Fitting an antibody to a bacterial acyltransferase

How does an antibody grip a surface where charged groups lie beside oily ones? Covering a leucine or proline is usually favorable, but covering a carboxylate strips away water that a polar partner must replace. This site on 1-acyl-sn-glycerol-3-phosphate acyltransferase from Chlamydiota poses both problems across a patch of loops and helices.

The target sequence is: MVLRFVIFVINIWIKLFYHHKIYGLEHLNEHGGLMASNHCSFLDPPILGASCPYIVHFFGRDTLFRNPIFAWLLGQLNTHPIARGKENLGPIKLACSLLKSDKKLLIFPEGKRSLDGKFLKGEHGVGFLVQRTGCLVFPAYVGGTFDIWNAKRRFPRLKGQTACVFGSPLDLTHISEPTKKETQAKIADEIMLAITRLRDWYLAGAQGSPP

The starting antibody Fv is: VH: DVQLQESGPSLVKPSQTLSLTCSVTGDSFRLSSMSWIRKFPGNRLEYMGYVNGDGYTLYNPSLKSRISITRDTSKNQYYLDLNSVTTEDTATYYCANKFLRYWGQGTLVTVSA VL: DIVLTQSPATLSVTPGNSVSLSCRASQSVYSLFHWYQQKSHESPRLLIKAANYLASGIPSRFSGSGSGTDFTLSINSVETEDFGMYFCQQYYRSPFTFGGGTKLEIK

Computed backbone of the complex, before any changes:
């Protein structure tokens, strides 16, 4: 209800002002898993959520939830509060619970927004989630959002060109290295490679179906 | 390693409820979900459904009105109930994890008057 | 439901020869696809996971190939212990489905 309305408004806005293009919808299914995307803008979560025809769960900074109106709205949008920082075990437990409950959960493997628009190295946390839960991975690429609303801007630009590219679903549970940490790192690297292939496909002209 | 063992009656009368238990032993890794599969005479396999750790269930639509899959976290046990059985429900029943990588040994259930 | 069609239904082979089993999906399942072996009176054993990856403890004479809709299980130099039933399975969309099976038997 509220979710559908917000998604409808977001889709109108990104289509009119950002000429938003969506690719690879055929790769998505109704099942849960880790939706993994690059991150360079405040717009990445709403664009990914509005572009995906299935319900996507998000994490947001706990500071966004201090305003009661905003907290209520984010709750309606399936956004879960987390404390800032990388050493938190609470977000990992919640992520595992969501993935085990067959929910699509958006995670940025880079762990933070890119400050210059270039891809960062994937963090081991996404590898842990896949290893621990056995979940599927839905790689995605978001393009054009850095120029509109990166971390250095207070307000979004009113114009731009954005795209969202959904890649083929992956089962990465076959990856096995001598240690758990090496397995997690390899999984994270494979996820970032998949996102990189989507970016390269898009920049090459977006012909056919994304890889 | 995880071991899965199905148990329950080997004979059930038509119109009754088929009730099976899947017991998990060995390495008690968090198997947070459990699937049930059956194999009919003639070697046809059918996925029946699953339950996850928070109780969420997903059932094969062909069985939705008759099937219930539950768990008891204190006993590490998972249960299958199939209501209103007929002779067509005669099969070997297996439990397995969500993506079917670990299977139990199976239990044959015959539905006969 | 996604239908998986296995062929042939029965395959007779002399030990030492190589064989290939086919499974075709009614729509793309990407690589979300498993192969199982089931011998008489045993539970299914995972052979190939994610279409192309050998499961733990499975001899290297087994291999899987394909993605999307067309999948192949290959057995190089069949051994006497390899005879039995082989099933394909997809886990892309619910309900998960199985192929009808291929019986591998001694010629």
């Amino acid at each position: 209800m509220v979710l559908r309305f917000v998604i409808f408004v977001i889709n109108i806005w990104i289509k009119l002002f950002y000429h938003h293009k969506i690719y690879g919808l055929e790769h998505l299914n109704e099942h849960g898993g880790l939706m993994a995307s690059n991150h360079c803008s405040f717009l990445d979560p709403p664009i990914l959520g509005a572009s995906c025809p299935y319900i996507v769960h998000f994490f947001g900074r706990d500071t966004l939830f201090r305003n009661p109106i905003f907290a209520w709205l984010l709750g309606q949008l399936n956004t879960h509060p987390i404390a800032r920082g990388k050493e938190n075990l609470g977000p990992i437990k919640l992520a595992c619970s969501l993935l085990k409950s067959d929910k699509k959960l958006l995670i940025f493997p880079e762990g933070k927004r890119s400050l210059d628009g270039k891809f960062l190295k994937g963090e081991h946390g996404v590898g842990f989630l896949v290893q621990r839960t056995g979940c599927l991975v839905f790689p995605a690429y978001v393009g054009g959002t850095f120029d509109i609303w990166n971390a250095k801007r207070r307000f979004p630009r009113l114009k731009g060109q954005t795209a969202c590219v959904f890649g083929s679903p992956l089962d990465l549970t076959h990856i096995s290295e001598p240690t758990k940490k090496e397995t997690q790192a390899k999984i994270a690297d494979e996820i970032m490679l998949a996102i990189t292939r989507l970016r390269d496909w898009y920049l090459a002209g977006a012909q056919g179906s994304p890889p | 390693d995880v071991q899965l063992q199905e148990s329950g009656p080997s004979l059930v009368k038509p119109s009754q409820t088929l009730s099976l238990t899947c017991s998990v032993t060995g390495d008690s890794f968090r198997l947070s979900s459990m699937s049930w599969i059956r194999k009919f005479p003639g070697n046809r396999l059918e996925y029946m459904g699953y339950v996850n750790g928070d109780g969420y269930t997903l059932y094969n639509p062909s069985l939705k009105s008759r099937i219930s899959i539950t768990r008891d976290t204190s006993k590490n046990q998972y249960y299958l109930d199939l209501n209103s059985v007929t002779t067509e429900d005669t099969a070997t029943y297996y439990c397995a994890n969500k993506f079917l990588r670990y299977w139990g040994q199976g239990t044959l259930v015959t539905v006969s008057a | 439901d996604i239908v998986l069609t296995q062929s042939p239904a029965t395959l007779s082979v002399t030990p030492g020869n190589s064989v290939s089993l086919s499974c075709r999906a009614s729509q793309s399942v990407y690589s979300l696809f498993h192969w199982y072996q089931q011998k008489s009176h045993e539970s299914p054993r995972l052979l190939i996971k994610a279409a192309n990856y050998l499961a733990s403890g499975i001899p290297s004479r087994f291999s899987g190939s394909g993605s999307g809709t067309d999948f192949t299980l290959s057995i190089n130099s069949v051994e006497t212990e390899d005879f039995g039933m082989y099933f394909c399975q997809q886990y892309y969309r619910s309900p998960f489905t199985f192929g009808g099976g291929t019986k591998l038997e001694i010629k």

Numbering runs sequentially along each chain rather than following an antibody convention. Binder residues are marked heavy or light, and all others belong to the target. Each variant is made from, and compared with, the incumbent, the best design so far. Every structure and outcome here is a computed view of the interface, not a laboratory measurement.

Light Tyr53, in CDR-L2, rests against His174. Does the light Y53H variant still hold onto the target as well as before? Yes, about as well, the prediction says. The histidine keeps the contact and adds a hydrogen bond to His174, perhaps one worth little more than the bonds to water it replaces. The edit is not kept.

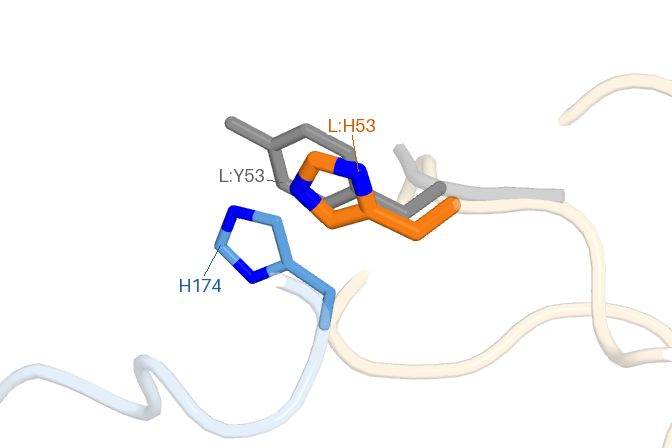
Light Y53H beside His174, with the old side chain in gray, the new one in orange and the target in blue. The close-ups each come from a single predicted structure, whose polar contacts are dashed; the text follows the consensus of the predictions, so the two can differ.

Light Tyr91, in CDR-L3, lies against Asp171 and hydrogen bonds to it. How would light Y91H change the interaction with the target? It is predicted to weaken it. The histidine leaves Asp171 and only grazes Leu136, probably because it cannot reach as far as the tyrosine hydroxyl. A few heavy-chain contacts appear, but the salt bridges from heavy Lys98 to Asp102 and heavy Arg101 to Asp171 are lost. The tyrosine stays.

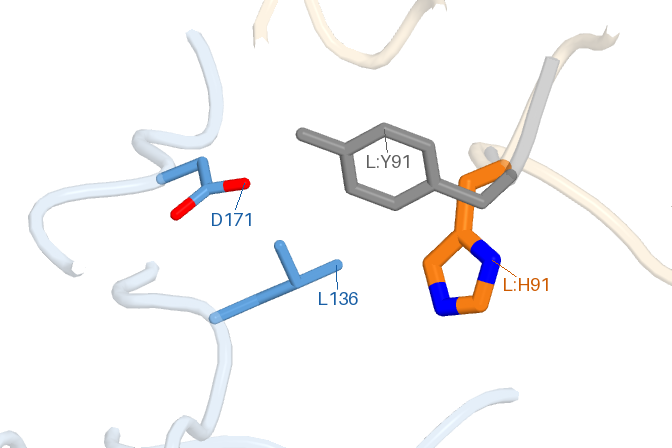
Light Y91H with Leu136 and Asp171.

Heavy Arg101, in CDR-H3, pairs with Asp171 and both touches and hydrogen bonds to Thr173. Might heavy R101K make this a weaker binder? Not weaker, just about equivalent in the model. Lysine keeps the hydrogen bond to Thr173 but gives up the packing and the salt bridge, which suggests that this bridge is dispensable by itself. The incumbent stands.

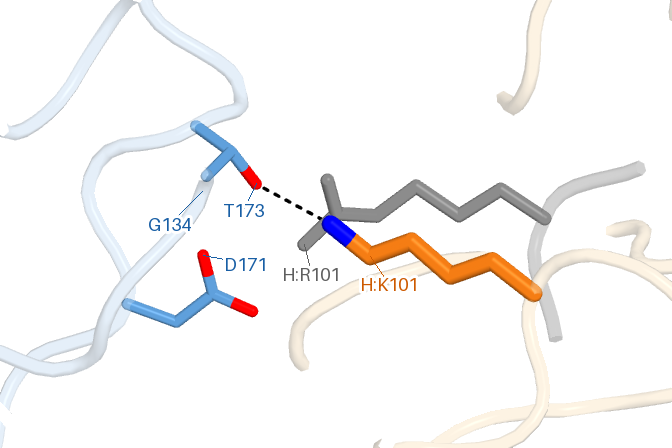
Heavy R101K with Gly134, Asp171 and Thr173.

Heavy Tyr56 has no settled contact, light His34 brushes Asp171, and light Tyr91 bonds to it. Light Arg93 touches Asn29, bonds to the Leu28 backbone and pairs with Glu30. What consequence does heavy Y56S with light H34N/Y91K/R93H have for binding? Predicted binding becomes far weaker.

Light Lys91 forms a salt bridge with Asp171 as heavy Arg101 loses its own. Light His93 still touches Asn29 and hydrogen bonds to Glu30, but lets go of Leu28. Heavy Ser56 skims Ser101, and light Asn34 finds no partner. A new charge pair does not rescue the set, though no single edit can be blamed, and none is kept.

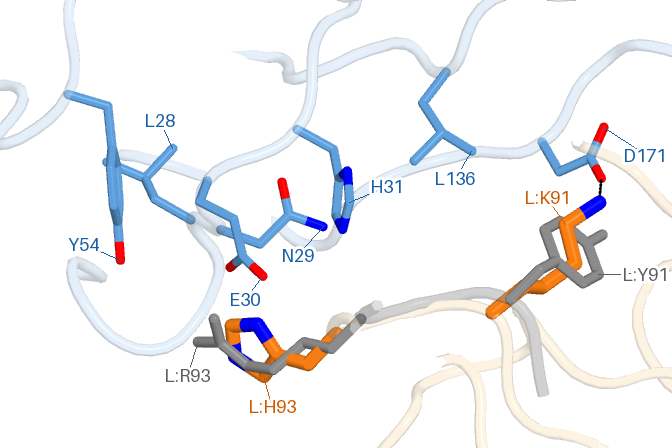
Light R93H and Y91K with target residues including Leu28, Asn29, Glu30 and Asp171.

Light Leu32, in CDR-L1, nestles among Leu136, Pro169 and Asp171. Is the light L32A variant expected to keep, gain or lose binding? It is likely to lose a great deal. Alanine scarcely reaches Leu136, and both the heavy Arg101 salt bridge and the bond from light Tyr92 to the Leu28 backbone disappear. The leucine, which stays, probably fills a hydrophobic space and steadies its neighbors.

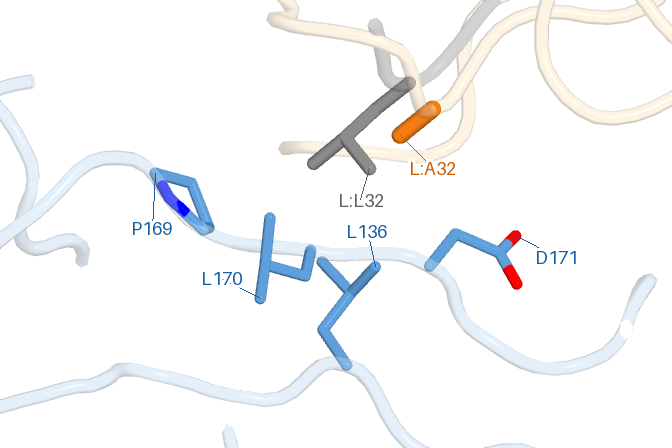
Light L32A with Leu136, Pro169, Leu170 and Asp171.

Light Y91W puts a larger ring in place of the tyrosine bonded to Asp171. Does this variant hold on as well as before? No, its modelled hold is far poorer, and it is dropped. Tryptophan makes no lasting target contact, the salt bridges of heavy Lys98 and heavy Arg101 break, and light Arg93 loses its bond to Leu28. Taken with the histidine result, this suggests that the position needs tyrosine's particular shape and hydroxyl.

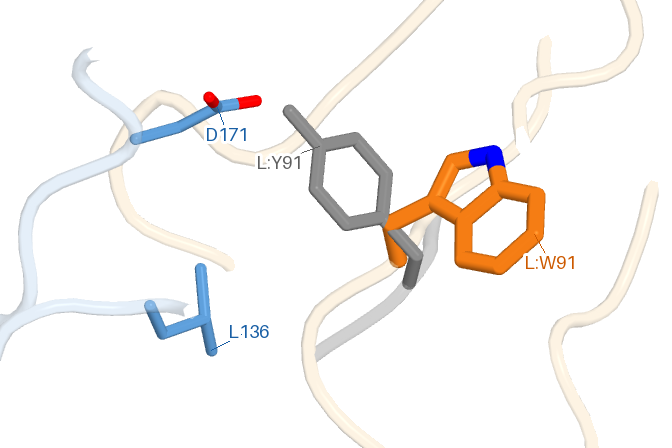
Light Y91W with Leu136 and Asp171.

Light Tyr92 hydrogen bonds to the Leu28 backbone, bonds through its own backbone to Asn29, and leans on Asn29 and Pro169. How would light Y92F change the interaction? It would strengthen it, according to the prediction. Phenylalanine gives up the bond to Leu28, keeps the other contacts and now also presses against His27 and Leu28. The hydroxyl may have cost more to bury than its bond repaid. This variant becomes the incumbent.

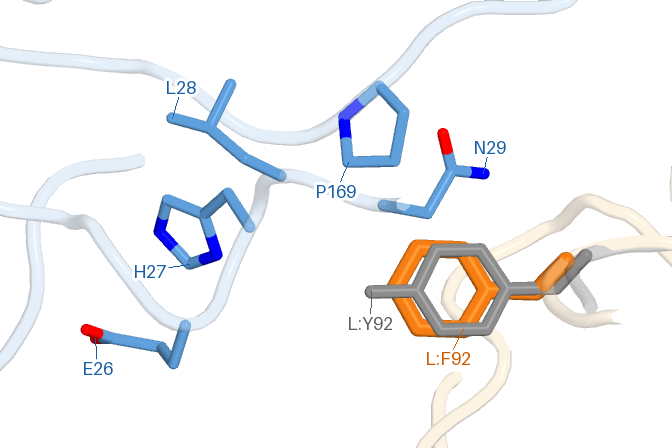
Light Y92F with Glu26, His27, Leu28, Asn29 and Pro169.

In this incumbent, light Tyr53 still rests on His174. Might light Y53H make a weaker binder here? Not weaker, just equivalent by prediction. The histidine again adds a hydrogen bond to His174 while staying against it, so either ring seems to serve. The tyrosine remains.

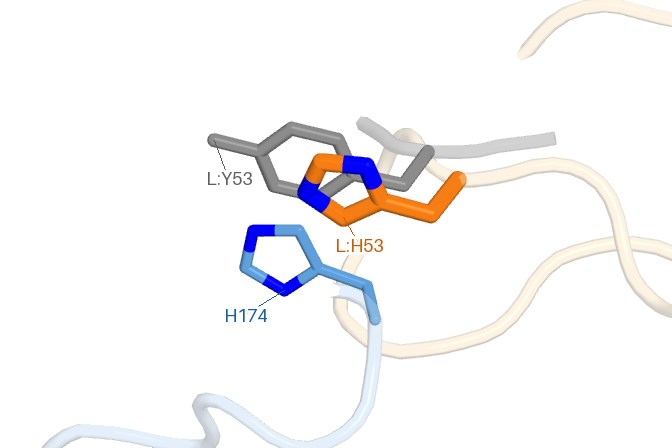
Light Y53H next to His174.

Heavy Tyr50 has no regular partner, and heavy Phe99 now just skims Gly134. Light Leu32 meets Leu136, Pro169 and Asp171, while light Arg93 engages Leu28, Asn29 and Glu30. What consequence does heavy Y50R/F99I with light L32M/R93H have? Computed binding becomes much weaker.

Light Met32 keeps the leucine's contacts and adds Leu170, but heavy Arg50 hardly reaches Asp102 and heavy Ile99 holds nothing steadily. Light His93 loses Leu28 and trades the Glu30 salt bridge for a hydrogen bond. Packing by light Lys49, light Tyr91 and light Phe92 also diminishes. These scattered losses may add up, but the edits cannot be judged separately, and all are dropped.

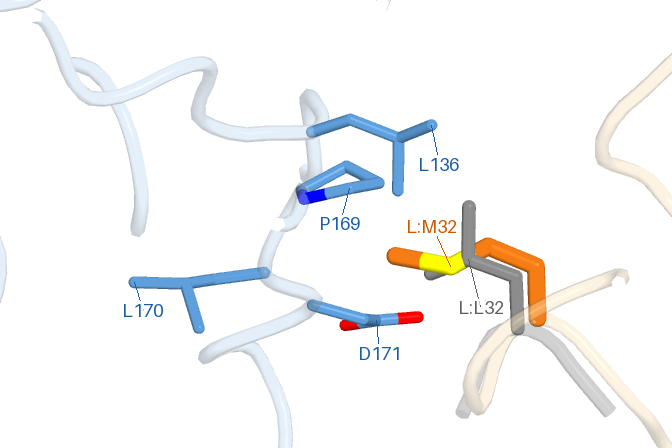
Light L32M with Leu136, Pro169, Leu170 and Asp171.

Heavy Ser33, in CDR-H1, makes no consistent contact with the target. Is the heavy S33Q variant expected to keep, gain or lose binding? It is likely to keep it. The longer glutamine touches Lys100 and hydrogen bonds to its backbone, a gain perhaps offset by the cost of fixing a flexible side chain in place. The incumbent is unchanged.

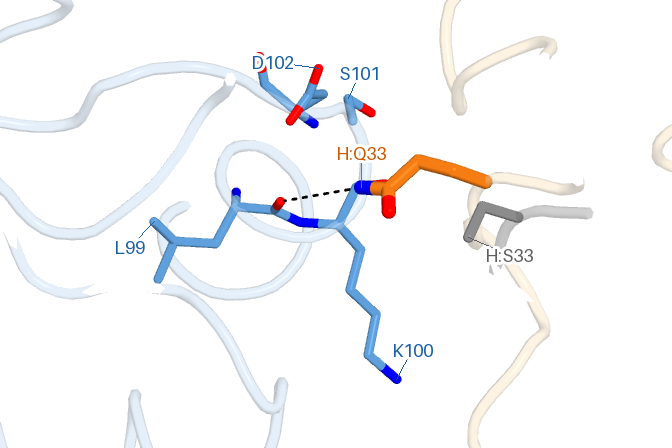
Heavy S33Q with Leu99, Lys100, Ser101 and Asp102, the old binder overlaid on the new pose.

Light R93E reverses the charge of the residue that bonds to Leu28, touches Asn29 and pairs with Glu30. Does this variant still hold onto the target as well? No, it is predicted to hold on less well. Glutamate loses those contacts and merely brushes His31, and the backbone bond from light Ser94 to Glu30 goes too. Repulsion from Glu30 is a likely cause. The arginine stays.

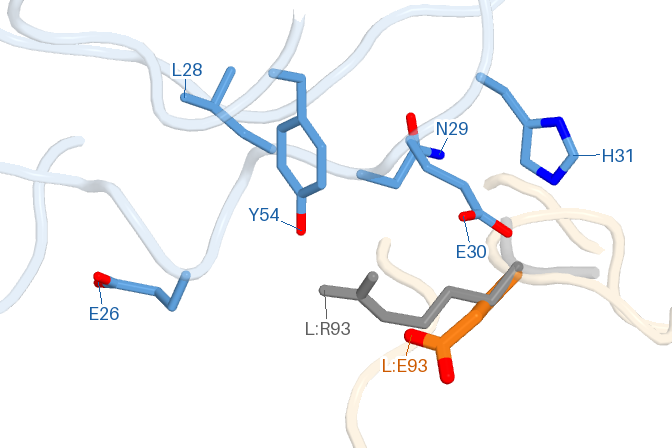
Light R93E with target residues including Leu28, Asn29, Glu30 and His31.

Light Tyr30 bonds to His27 and the Glu26 backbone while lying on His27, Ser168 and Pro169. Light Leu32 covers Leu136, Pro169 and Asp171, light Ala50 touches Asp171, and heavy Phe99 grazes Gly134. How would heavy F99S with light Y30S/L32R/A50H change the interaction? It is expected to weaken it severely. The model cannot place the antibody reliably, so no new contacts explain the result. Putting a charge against the oily patch while removing aromatic rings could plausibly be responsible. The variant is discarded.

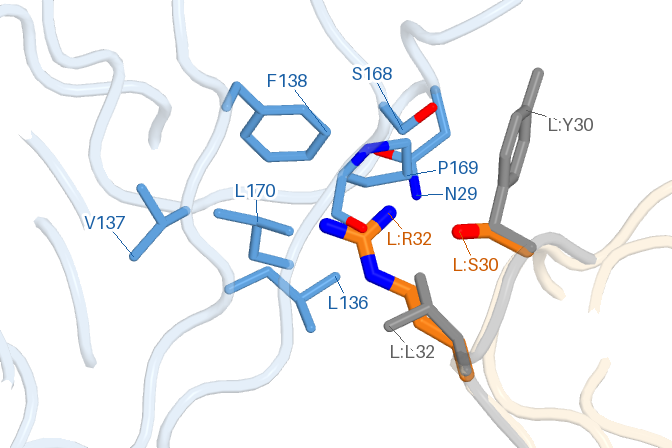
Light L32R and Y30S near Asn29, Leu136, Ser168 and Pro169, the variant overlaid on the earlier design's pose.

Heavy Phe29, heavy Ser33 and heavy Gly53 have no stable target contacts, whereas light Tyr30 engages Glu26, His27, Ser168 and Pro169. Might heavy F29D/S33Q/G53A with light Y30H make a weaker binder? Not weaker; stronger, in fact, as modelled, and the variant becomes the incumbent.

Heavy Asp29 forms a salt bridge with Arg132 and bonds through its backbone to Lys100. Heavy Gln33 and heavy Ala53 both touch Lys100 and bond to its backbone. Light His30 keeps the Glu26 bond and lies against Glu26, His27 and Pro169, while light Lys49 gains a bond to the Thr173 backbone. The cluster around Lys100 and Arg132 plausibly gives the heavy chain a firmer foothold. Credit belongs to the set, since only heavy S33Q has been tried alone, and it made no clear difference.

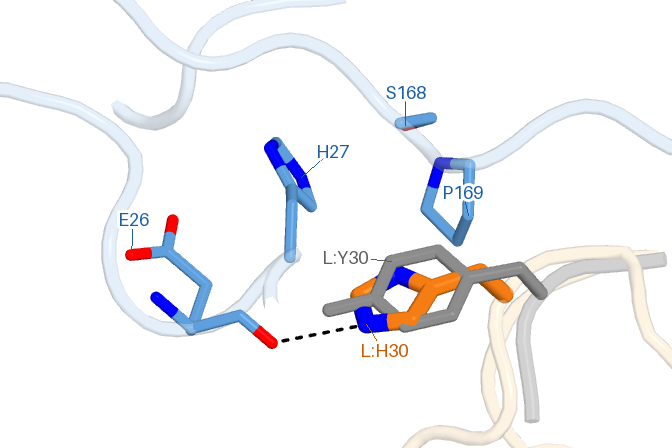
Light Y30H with Glu26, His27, Ser168 and Pro169.

Heavy Lys98 pairs with Asp102, and light Leu32 covers Leu136 and Pro169. Light Lys49, in the framework, meets Thr173 and His174, while light Phe92 fits against His27, Leu28, Asn29 and Pro169. What consequence does heavy K98M with light L32H/K49H/F92H have? Predicted binding falls sharply. No trustworthy arrangement of the complex emerges, so the contacts offer no explanation. Removing a charge partner while making hydrophobic positions more polar may be too much at once. The incumbent stands.

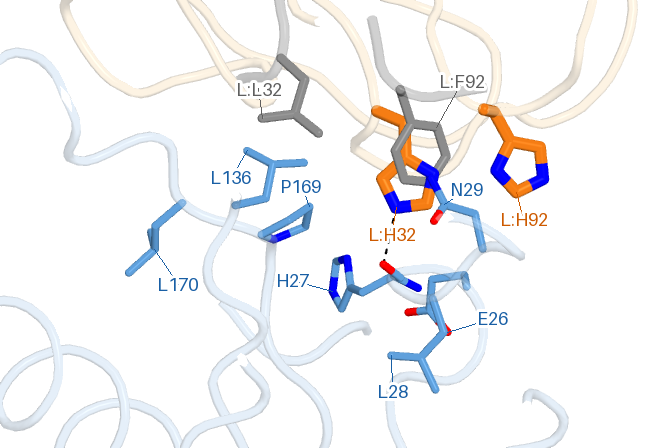
Light F92H and L32H with target residues including His27, Leu28, Leu136 and Pro169.

Light Ala50, in CDR-L2, sits against Asp171. Is the light A50L variant expected to keep, gain or lose binding? It is likely to lose heavily, and it is not kept. Leucine adds contacts with Leu136, Pro169 and Leu170, yet heavy Gln33 loses its hold on Lys100 and heavy Ala53 its packing there. The extra bulk probably acts as a wedge, shifting the antibody at the heavy chain's expense.

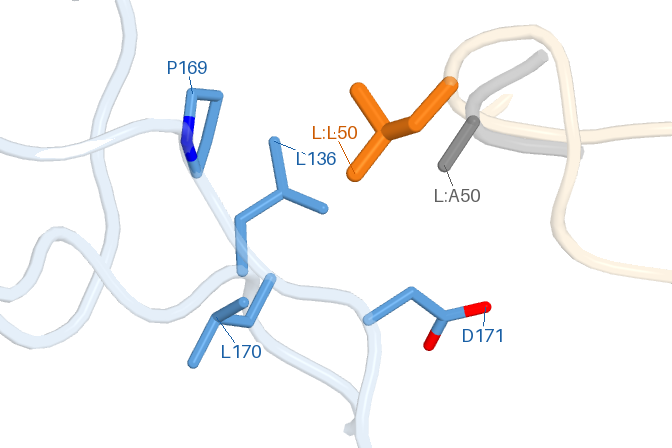
Light A50L with Leu136, Pro169, Leu170 and Asp171, the old binder overlaid on the new pose.

The best design overall carries heavy F29D/S33Q/G53A and light Y30H/Y92F. It is predicted to bind far better than the starting antibody, and its interface is modelled with confidence.

Its sequence is: VH: DVQLQESGPSLVKPSQTLSLTCSVTGDSDRLSQMSWIRKFPGNRLEYMGYVNADGYTLYNPSLKSRISITRDTSKNQYYLDLNSVTTEDTATYYCANKFLRYWGQGTLVTVSA VL: DIVLTQSPATLSVTPGNSVSLSCRASQSVHSLFHWYQQKSHESPRLLIKAANYLASGIPSRFSGSGSGTDFTLSINSVETEDFGMYFCQQYFRSPFTFGGGTKLEIK

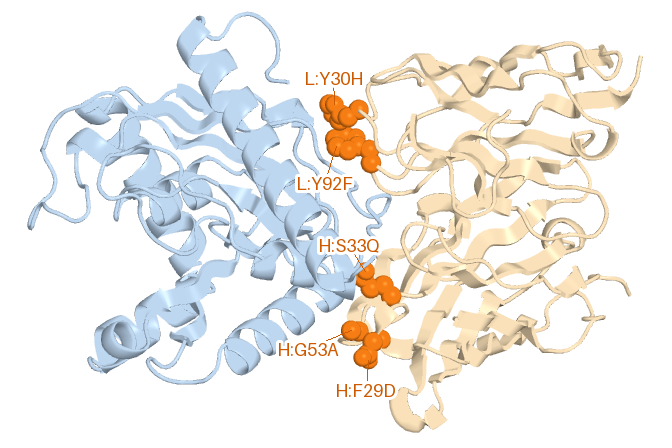
The whole final complex, with the target in pale blue, the binder in pale orange and the side chains that differ from the start as orange spheres.

What, then, does this target want from a binder? Around Leu136, Pro169 and Asp171, the predictions favor a closely fitted light chain: a hydrophobic leucine at light 32, a small alanine at light 50, and a tyrosine at light 91 to hydrogen bond with Asp171. Along the stretch from His27 to Glu30, they favor phenylalanine over tyrosine at light 92 and a positive arginine at light 93.

On the heavy side, they favor Asp29, Gln33 and Ala53 of that chain gathered around the target's Lys100 and Arg132, a benefit seen only as a group with light His30. Heavy Lys98 supplies a partner for Asp102, though its worth is not tested alone. There is some freedom at light 53, which accepts histidine, and at heavy 101, which accepts lysine.

The predictions argue against shrinking light Leu32, enlarging light Ala50, replacing light Tyr91 with histidine or tryptophan, and facing Glu30 with another acid. They also caution against judging an edit by its own new contacts, since an added hydrogen bond can change nothing and extra packing in one place can loosen the fit in another.